Q: What surface of the target does the binder cover?

A: A mostly helical patch, with adjoining loops, on a hemoglobin-like flavoprotein from Roseobacteraceae, possibly a single domain of it. The binder is a nanobody. Every structure and binding outcome here comes from computation, not measurement.

Q: These are the sequences, numbered sequentially along each chain, with no antibody scheme.

Target: MPPEQITIVQKSFQKVFLQKAEIANAFYEHLFASMPSARGMFQNDMQQQKEMFATMLVMTVRLLNRQDELAEVAKRLVLVHGRFGVTKDQFLLAGDAVVRALRDVLAEEFTPEVDAAWQQATQELVSRVAVMLPD

Starting nanobody: QVQLQESGGGLVQAGGSLRLSCAASGSSIVNLVVGWYRQAPGKQRELVAVIFLGIIKYADSVKGRFTISRDNAKNTVYLQMDSLRPEDTAVYYCNAVDLLKPDYDYWGQGTQVTVSS

Co-folded model of the target and the binder:
């Protein structure tokens, strides 16, 4: 991923860091809209799930310029999602939900340049994980 | 460093029950994806049940018979095994994954469960 796109992602995320709970809310709304069957998995502890998602998002954005550490995050994501039976296609839908959530929260700050950078960042991580998941 | 200690295994008649415990130290189980695996002689280790926060998944072979749960205050995950069958005979292992740390994958030493016909 080009260093300029990493910078765009990290700077745009700094603008909404205090709204990470709103990003998590939007992520799950988009995820459940695209994959309604997933709602049954998250009936309890939904607030704690959103907090973990937000923590993982913050960590992942910070690591975009640290490829070895990002690869280790990808391995953990493969391990956990595989155990819960998440397929490649389901994980791709989750990646799309991340970008949609950022678009909702960044609003007018989500310029075509910011959009392209977030698409590239999510595609890079999501592709690393998805190829290791079952079809 | 997370350490996992299994207990509660033993010999039981078919149709009986056992409760396995996995006590964690070194990290809070709230941050861990905890699973029970089993390995019968000559077979590959297989997932039995996994829990993370409110999300639970069971292997098809144990659905309706086994229940995974956790006690945050005791930092312990349980596997309640009811209606046990001889094919449930295996060494049962606790596993934990820490999503937030580089040393993320931890295994207990295992506890033997033997179900006699």
């Amino acid at each position: 991923m080009p260093p300029e796109q990493i910078t765009i992602v990290q700077k745009s995320f700094q603008k909404v860091f205090l709204q990470k709970a709103e990003i998590a809310n939007a992520f799950y709304e988009h995820l459940f809209a695209s994959m309604p069957s997933a709602r049954g998995m998250f009936q309890n502890d939904m607030q704690q799930q959103k907090e973990m998602f937000a923590t993982m998002l913050v960590m992942t954005v910070r690591l975009l310029n640290r490829q070895d550490e990002l690869a280790e995050v990808a391995k953990r994501l493969v391990l956990v999602h595989g155990r819960f039976g998440v397929t490649k296609d389901q994980f791709l839908l989750a990646g799309d939900a991340v970008v949609r959530a950022l678009r909702d929260v960044l609003a007018e700050e989500f310029t075509p340049e910011v959009d392209a950078a977030w698409q590239q960042a999510t595609q890079e991580l999501v592709s690393r994980v998805a190829v290791m998941l079952p079809d | 460093q997370v350490q996992l200690q299994e207990s509660g295994g033993g010999l039981v008649q078919a149709g009986g029950s056992l409760r396995l415990s996995c006590a964690a130290s070194g990290s809070s189980i709230v941050n861990l994806v905890v699973g029970w695996y089993r390995q019968a002689p000559g077979k590959q280790r297989e997932l039995v049940a996994v829990i993370f926060l409110g999300i639970i998944k069971y292997a098809d072979s144990v659905k309706g018979r086994f229940t995974i749960s956790r006690d945050n205050a005791k930092n312990t995950v349980y596997l309640q095994m009811d209606s046990l069958r001889p094919e449930d005979t295996a060494v049962y292992y606790c596993n934990a994954v820490d999503l937030l740390k580089p040393d993320y994958d931890y295994w207990g030493q295992g506890t033997q469960v033997t179900v006699s016909s």

In the first step, does alanine in place of the binder's Ile55 push predicted affinity up or down?

A: Up. In CDR2, isoleucine lies against the target's Met41, Phe42 and Phe84; alanine keeps both phenylalanines. Among other shifts, the binder's Gly54 trades a backbone hydrogen bond to target Asp45 for bonds to Gln43 and Gln49, so the smaller side chain may let the loop settle better. This becomes the working design.

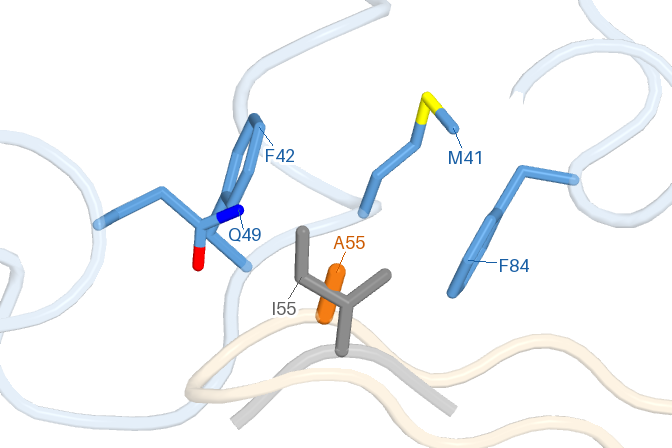
Alanine in place of Ile55 near Met41, Phe42 and Phe84, with the old side chain gray, the new one orange and target residues blue. In every panel, a dashed line is a polar contact in that particular model; the text follows the consensus of the predictions, so the two can differ.

Q: Summarise the predicted binding consequence of isoleucine in place of Val33.

A: Reduced binding. Either residue at this CDR1 position rests against the target's Val80, so the extra carbon finds no new partner. The contacts don't explain the decline. Valine stays.

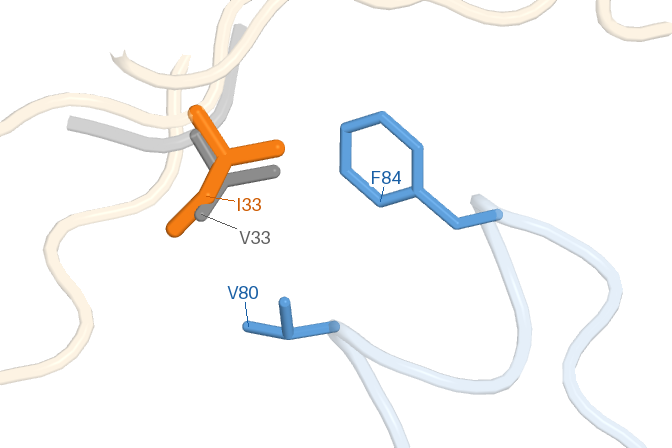
Isoleucine in place of Val33, near target Val80 and Phe84.

Q: Evaluate tyrosine in place of Lys57: better binder, worse binder, or equivalent?

A: A worse binder, as modelled. In the working design, this CDR2 lysine lies along the target's Phe84 and Gly85, while tyrosine meets only Phe84. A rigid ring may follow that surface less well than a flexible chain, and lysine remains.

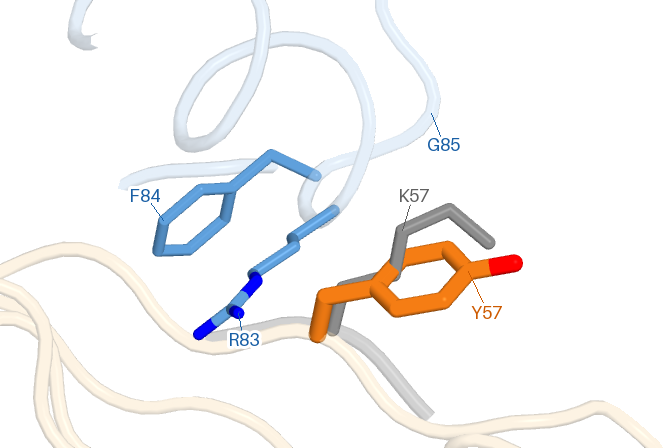
Tyrosine in place of Lys57, beside target Arg83, Phe84 and Gly85.

Q: Which way does serine in place of Gly54 move the expected affinity?

A: Up. Serine preserves this CDR2 position's backbone hydrogen bonds to the target's Gln43 and Gln49, and its hydroxyl also bonds to Gln49. That plausibly outweighs some lost packing between the binder's Leu99 and target Arg76. Serine joins the working design.

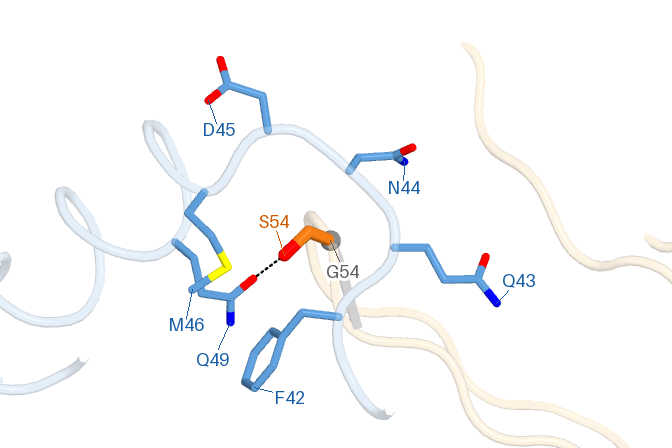
Serine in place of Gly54, with target Gln43, Asp45 and Gln49.

Q: What is the computed effect on binding of glycine in place of Leu99?

A: Reduced binding. This CDR3 leucine nestles against the target's Met52 and Val80, and its backbone bonds to Arg76. Glycine only grazes Arg76 and Val80. The binder's Leu100 picks up a backbone bond to Arg76, but such adjustments apparently cannot make up for the missing hydrophobic side chain. Leucine is retained.

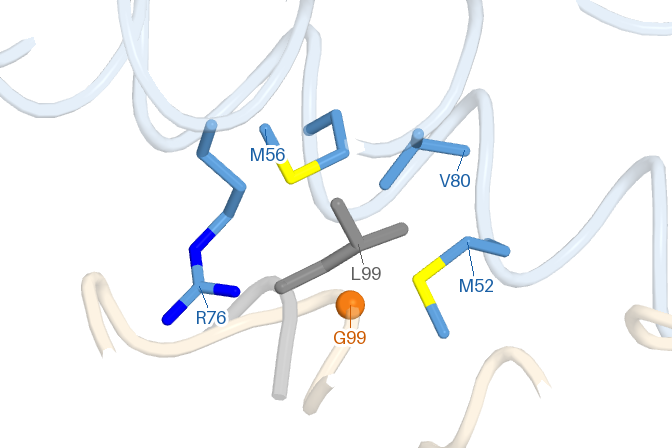
Glycine in place of Leu99, facing target Met52, Met56, Arg76 and Val80.

Q: With valine in place of Ser54, is the predicted binder better, worse or equivalent?

A: Worse. Valine keeps the backbone bonds and leans on the target's Phe42 and Gln49, but has no hydroxyl to offer Gln49. That polar bond seems worth more here than added nonpolar contact, and serine stays.

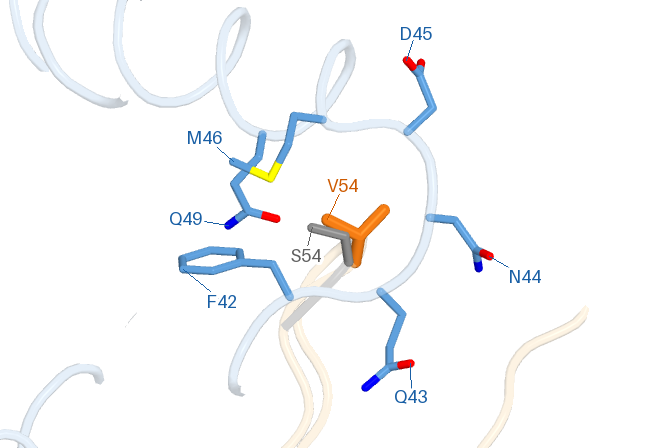
Valine in place of Ser54, near target Phe42, Gln43 and Gln49.

Q: I'd welcome your opinion on whether leucine in place of Asp103 raises or lowers modelled affinity.

A: It raises it. The CDR3 aspartate has no consistent partner on the target. Leucine lies against the target's Arg76 and Leu79, and its backbone bonds to Glu72. Nearby, the binder's Leu99 reaches target Met56, while CDR3 gives up contact with Val80. The gain probably comes from putting an idle position to work against the helix. Leucine is carried forward.

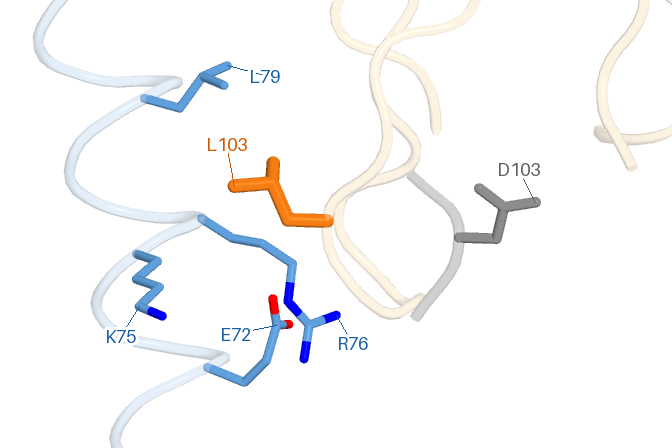
Leucine in place of Asp103 near target Glu72, Lys75, Arg76 and Leu79, with the old binder laid onto the new pose.

Q: Summarise what serine in place of Val30 is predicted to do to binding.

A: Enhanced binding. The CDR1 valine merely brushes the target's Gln48 and Met52, whereas serine hydrogen-bonds to Gln48. A small polar group likely suits the glutamine's amide better. Serine enters the working design.

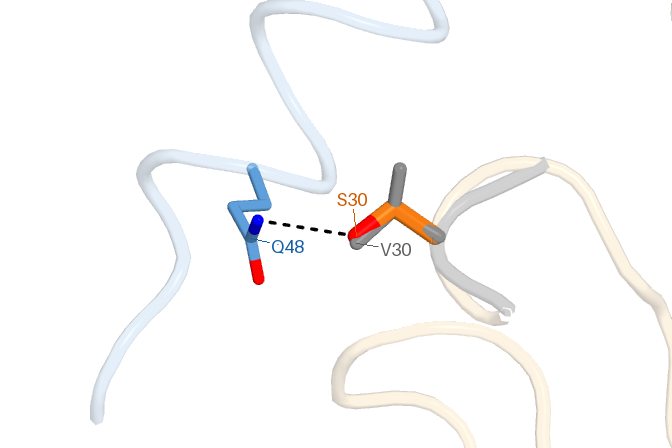
Serine in place of Val30, beside target Gln48.

Q: Evaluate leucine in place of Pro102: better, worse or equivalent?

A: Far worse, by prediction. The CDR3 proline sits against the target's Glu72, while leucine hardly reaches Arg76. The binder's Leu100 also loses target Thr55, and Leu103 loses Glu72 and Leu79. Proline restricts the backbone and may hold these neighbors in position, so it remains.

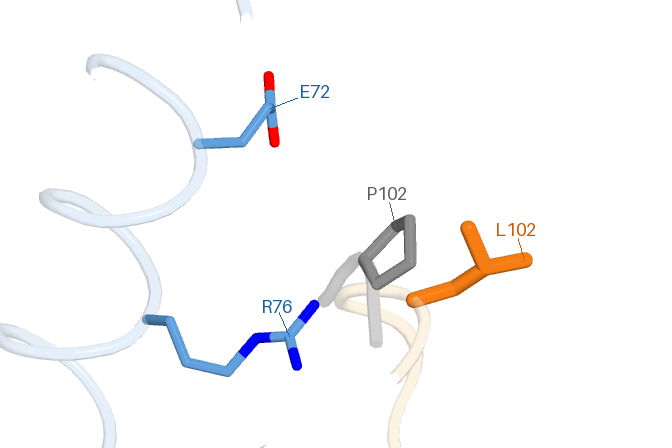
Leucine in place of Pro102, near target Glu72 and Arg76.

Q: Does histidine in place of Phe52 send the computed affinity up or down?

A: Sharply down. Like the CDR2 phenylalanine, histidine contacts the target's Met52 and Phe84, and it adds a hydrogen bond to Gln49. But the binder's Ser30, Leu53 and Pro102 lose touch with target Gln48, Met52 and Glu72, respectively. A polar ring may fit this hydrophobic spot poorly. The working design is unchanged.

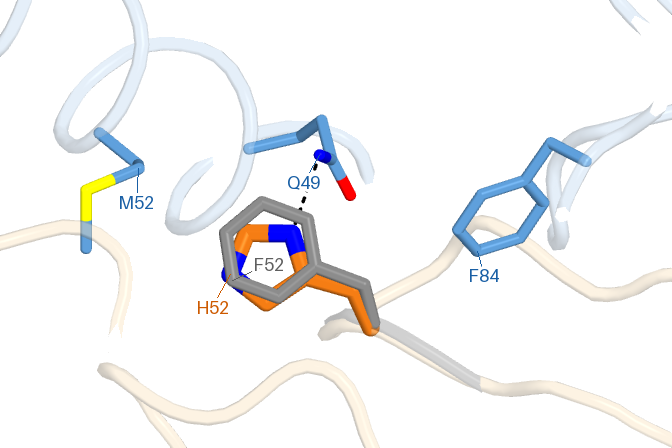
Histidine in place of Phe52, among target Gln49, Met52 and Phe84.

Q: What binding consequence is expected from glutamate in place of Asp98?

A: Reduced binding. Both acids only skim the target's Arg76, so direct contacts offer no explanation. Elsewhere, the binder's Pro102 and Leu103 let go of target Glu72, and Ser30 of Gln48, hinting at an indirect effect through the shape of CDR3. Aspartate stays.

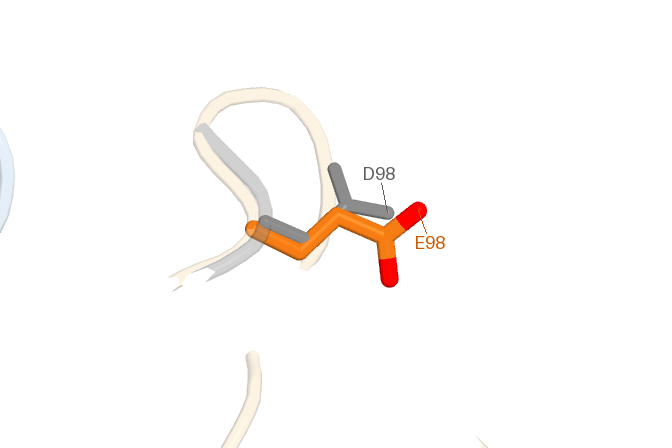
Glutamate in place of Asp98, with no target residue close enough to be drawn.

Q: Does tyrosine in place of Phe52 give a better, worse or equivalent binder?

A: A much worse one, the predictions say. Tyrosine still meets the target's Met52 and Phe84, but its hydroxyl gains no bond to the target. Meanwhile the binder's Ser30, Leu100 and Pro102 lose target Gln48, Thr55 and Glu72, respectively. Together with histidine, this suggests that the site prefers a wholly nonpolar ring. Phenylalanine is kept.

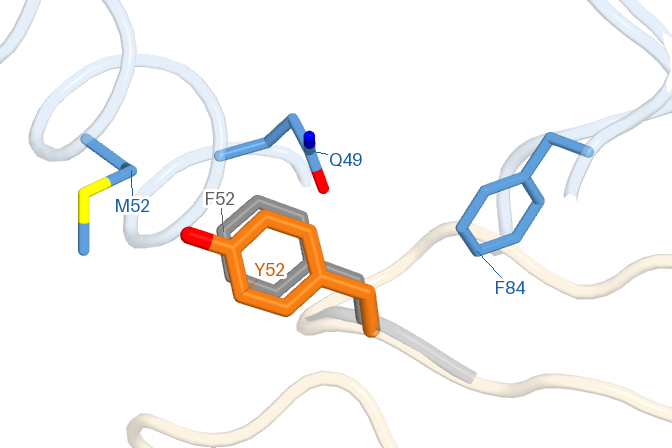
Tyrosine in place of Phe52, among target Gln49, Met52 and Phe84.

Q: Is predicted affinity pushed up or down by isoleucine in place of Leu100?

A: Down, by a wide margin. The CDR3 leucine fits against the target's Met52 and Thr55; isoleucine leaves both and just grazes Arg76. The binder's contacts with target Glu72 and its Ser30 bond to Gln48 also go. The two residues are isomers, so shape is the likely cause: isoleucine branches closer to the backbone. Leucine stays.

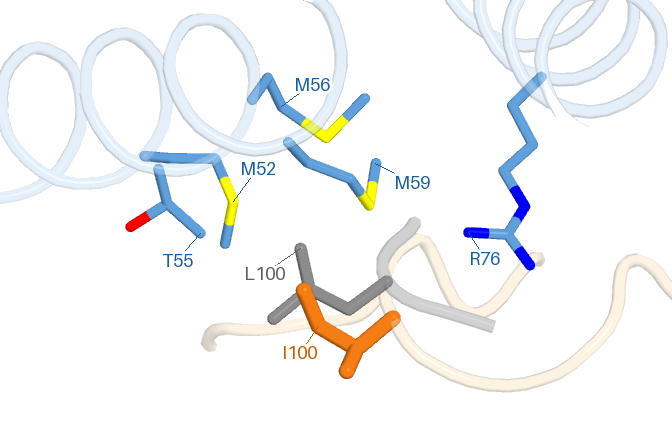
Isoleucine in place of Leu100, near target Met52, Thr55 and Arg76.

Q: Summarise the modelled effect of tyrosine in place of Leu103.

A: Reduced binding. In the working design, leucine touches the target's Lys75, Arg76 and Leu79, with a backbone bond to Glu72. Tyrosine holds only Leu79, and the binder's Pro102 and Ser30 lose their partners too. A moderate aliphatic chain seems to fit here better than either aspartate or a bulky ring, and leucine remains.

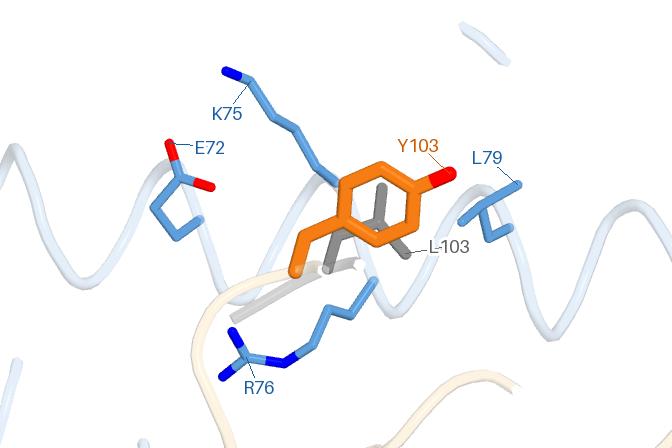
Tyrosine in place of Leu103, along target Glu72, Lys75, Arg76 and Leu79.

Q: Evaluate aspartate in place of Ser54: better binder, worse binder, or equivalent?

A: A far worse binder, as computed. Aspartate keeps the backbone bonds and gains a hydrogen bond to the target's Asn44, but loses serine's side-chain bond to Gln49 and brings a negative charge close to target Asp45. The binder's Ser30 and Leu103 also shed contacts. Glycine and valine lack that Gln49 bond as well, and repulsion may explain why aspartate costs more than valine. Serine stays.

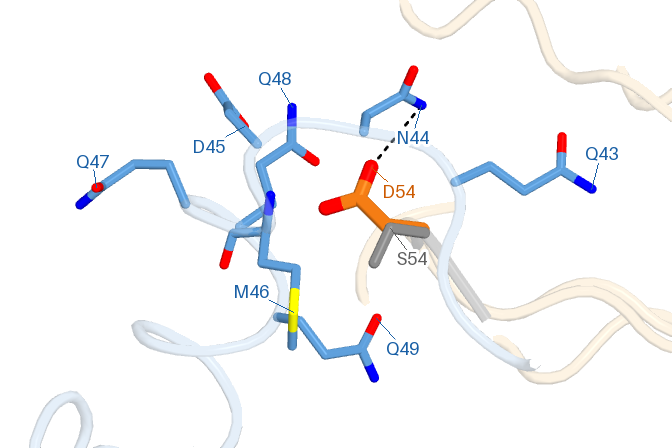
Aspartate in place of Ser54, near target Gln43, Asn44, Asp45 and Gln49.

Q: Which design comes out best overall?

A: The one with serine in place of Val30, serine in place of Gly54, alanine in place of Ile55 and leucine in place of Asp103. It is predicted to bind far better than the starting nanobody, and its modelled interface is confident.

Final nanobody: QVQLQESGGGLVQAGGSLRLSCAASGSSISNLVVGWYRQAPGKQRELVAVIFLSAIKYADSVKGRFTISRDNAKNTVYLQMDSLRPEDTAVYYCNAVDLLKPLYDYWGQGTQVTVSS

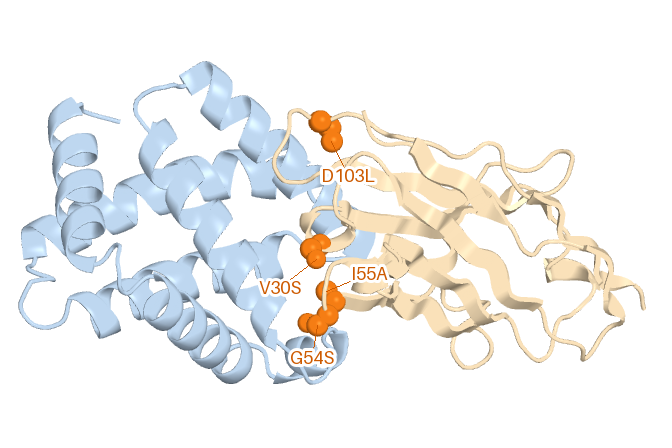
The whole final complex, with the target pale blue, the binder pale orange and the side chains that differ from the start as orange spheres.

Q: What does this target want from a binder?

A: The predictions favor nonpolar side chains of the right shape over the target's Met52, Thr55, Met56 and Phe84, supplied by the binder's Phe52, Leu99 and Leu100. Along the target helix from Glu72 to Leu79, they favor Pro102 followed by Leu103. On the polar side, they favor serines at binder positions 30 and 54, bonding to target Gln48 and Gln49, with a small residue at 55.

The binder's Tyr37, Asn95 and Asp105 hold target Arg83 through hydrogen bonds and a salt bridge in both the starting and final models, though no step tests them.

The replacements to avoid, on these predictions, are above all a polar ring at binder position 52, an acid at 54, isoleucine at 100 and leucine instead of proline at 102. Glycine at 99, valine at 54, tyrosine at 57 or 103, and even slight lengthening of Val33 or Asp98 are also disfavored.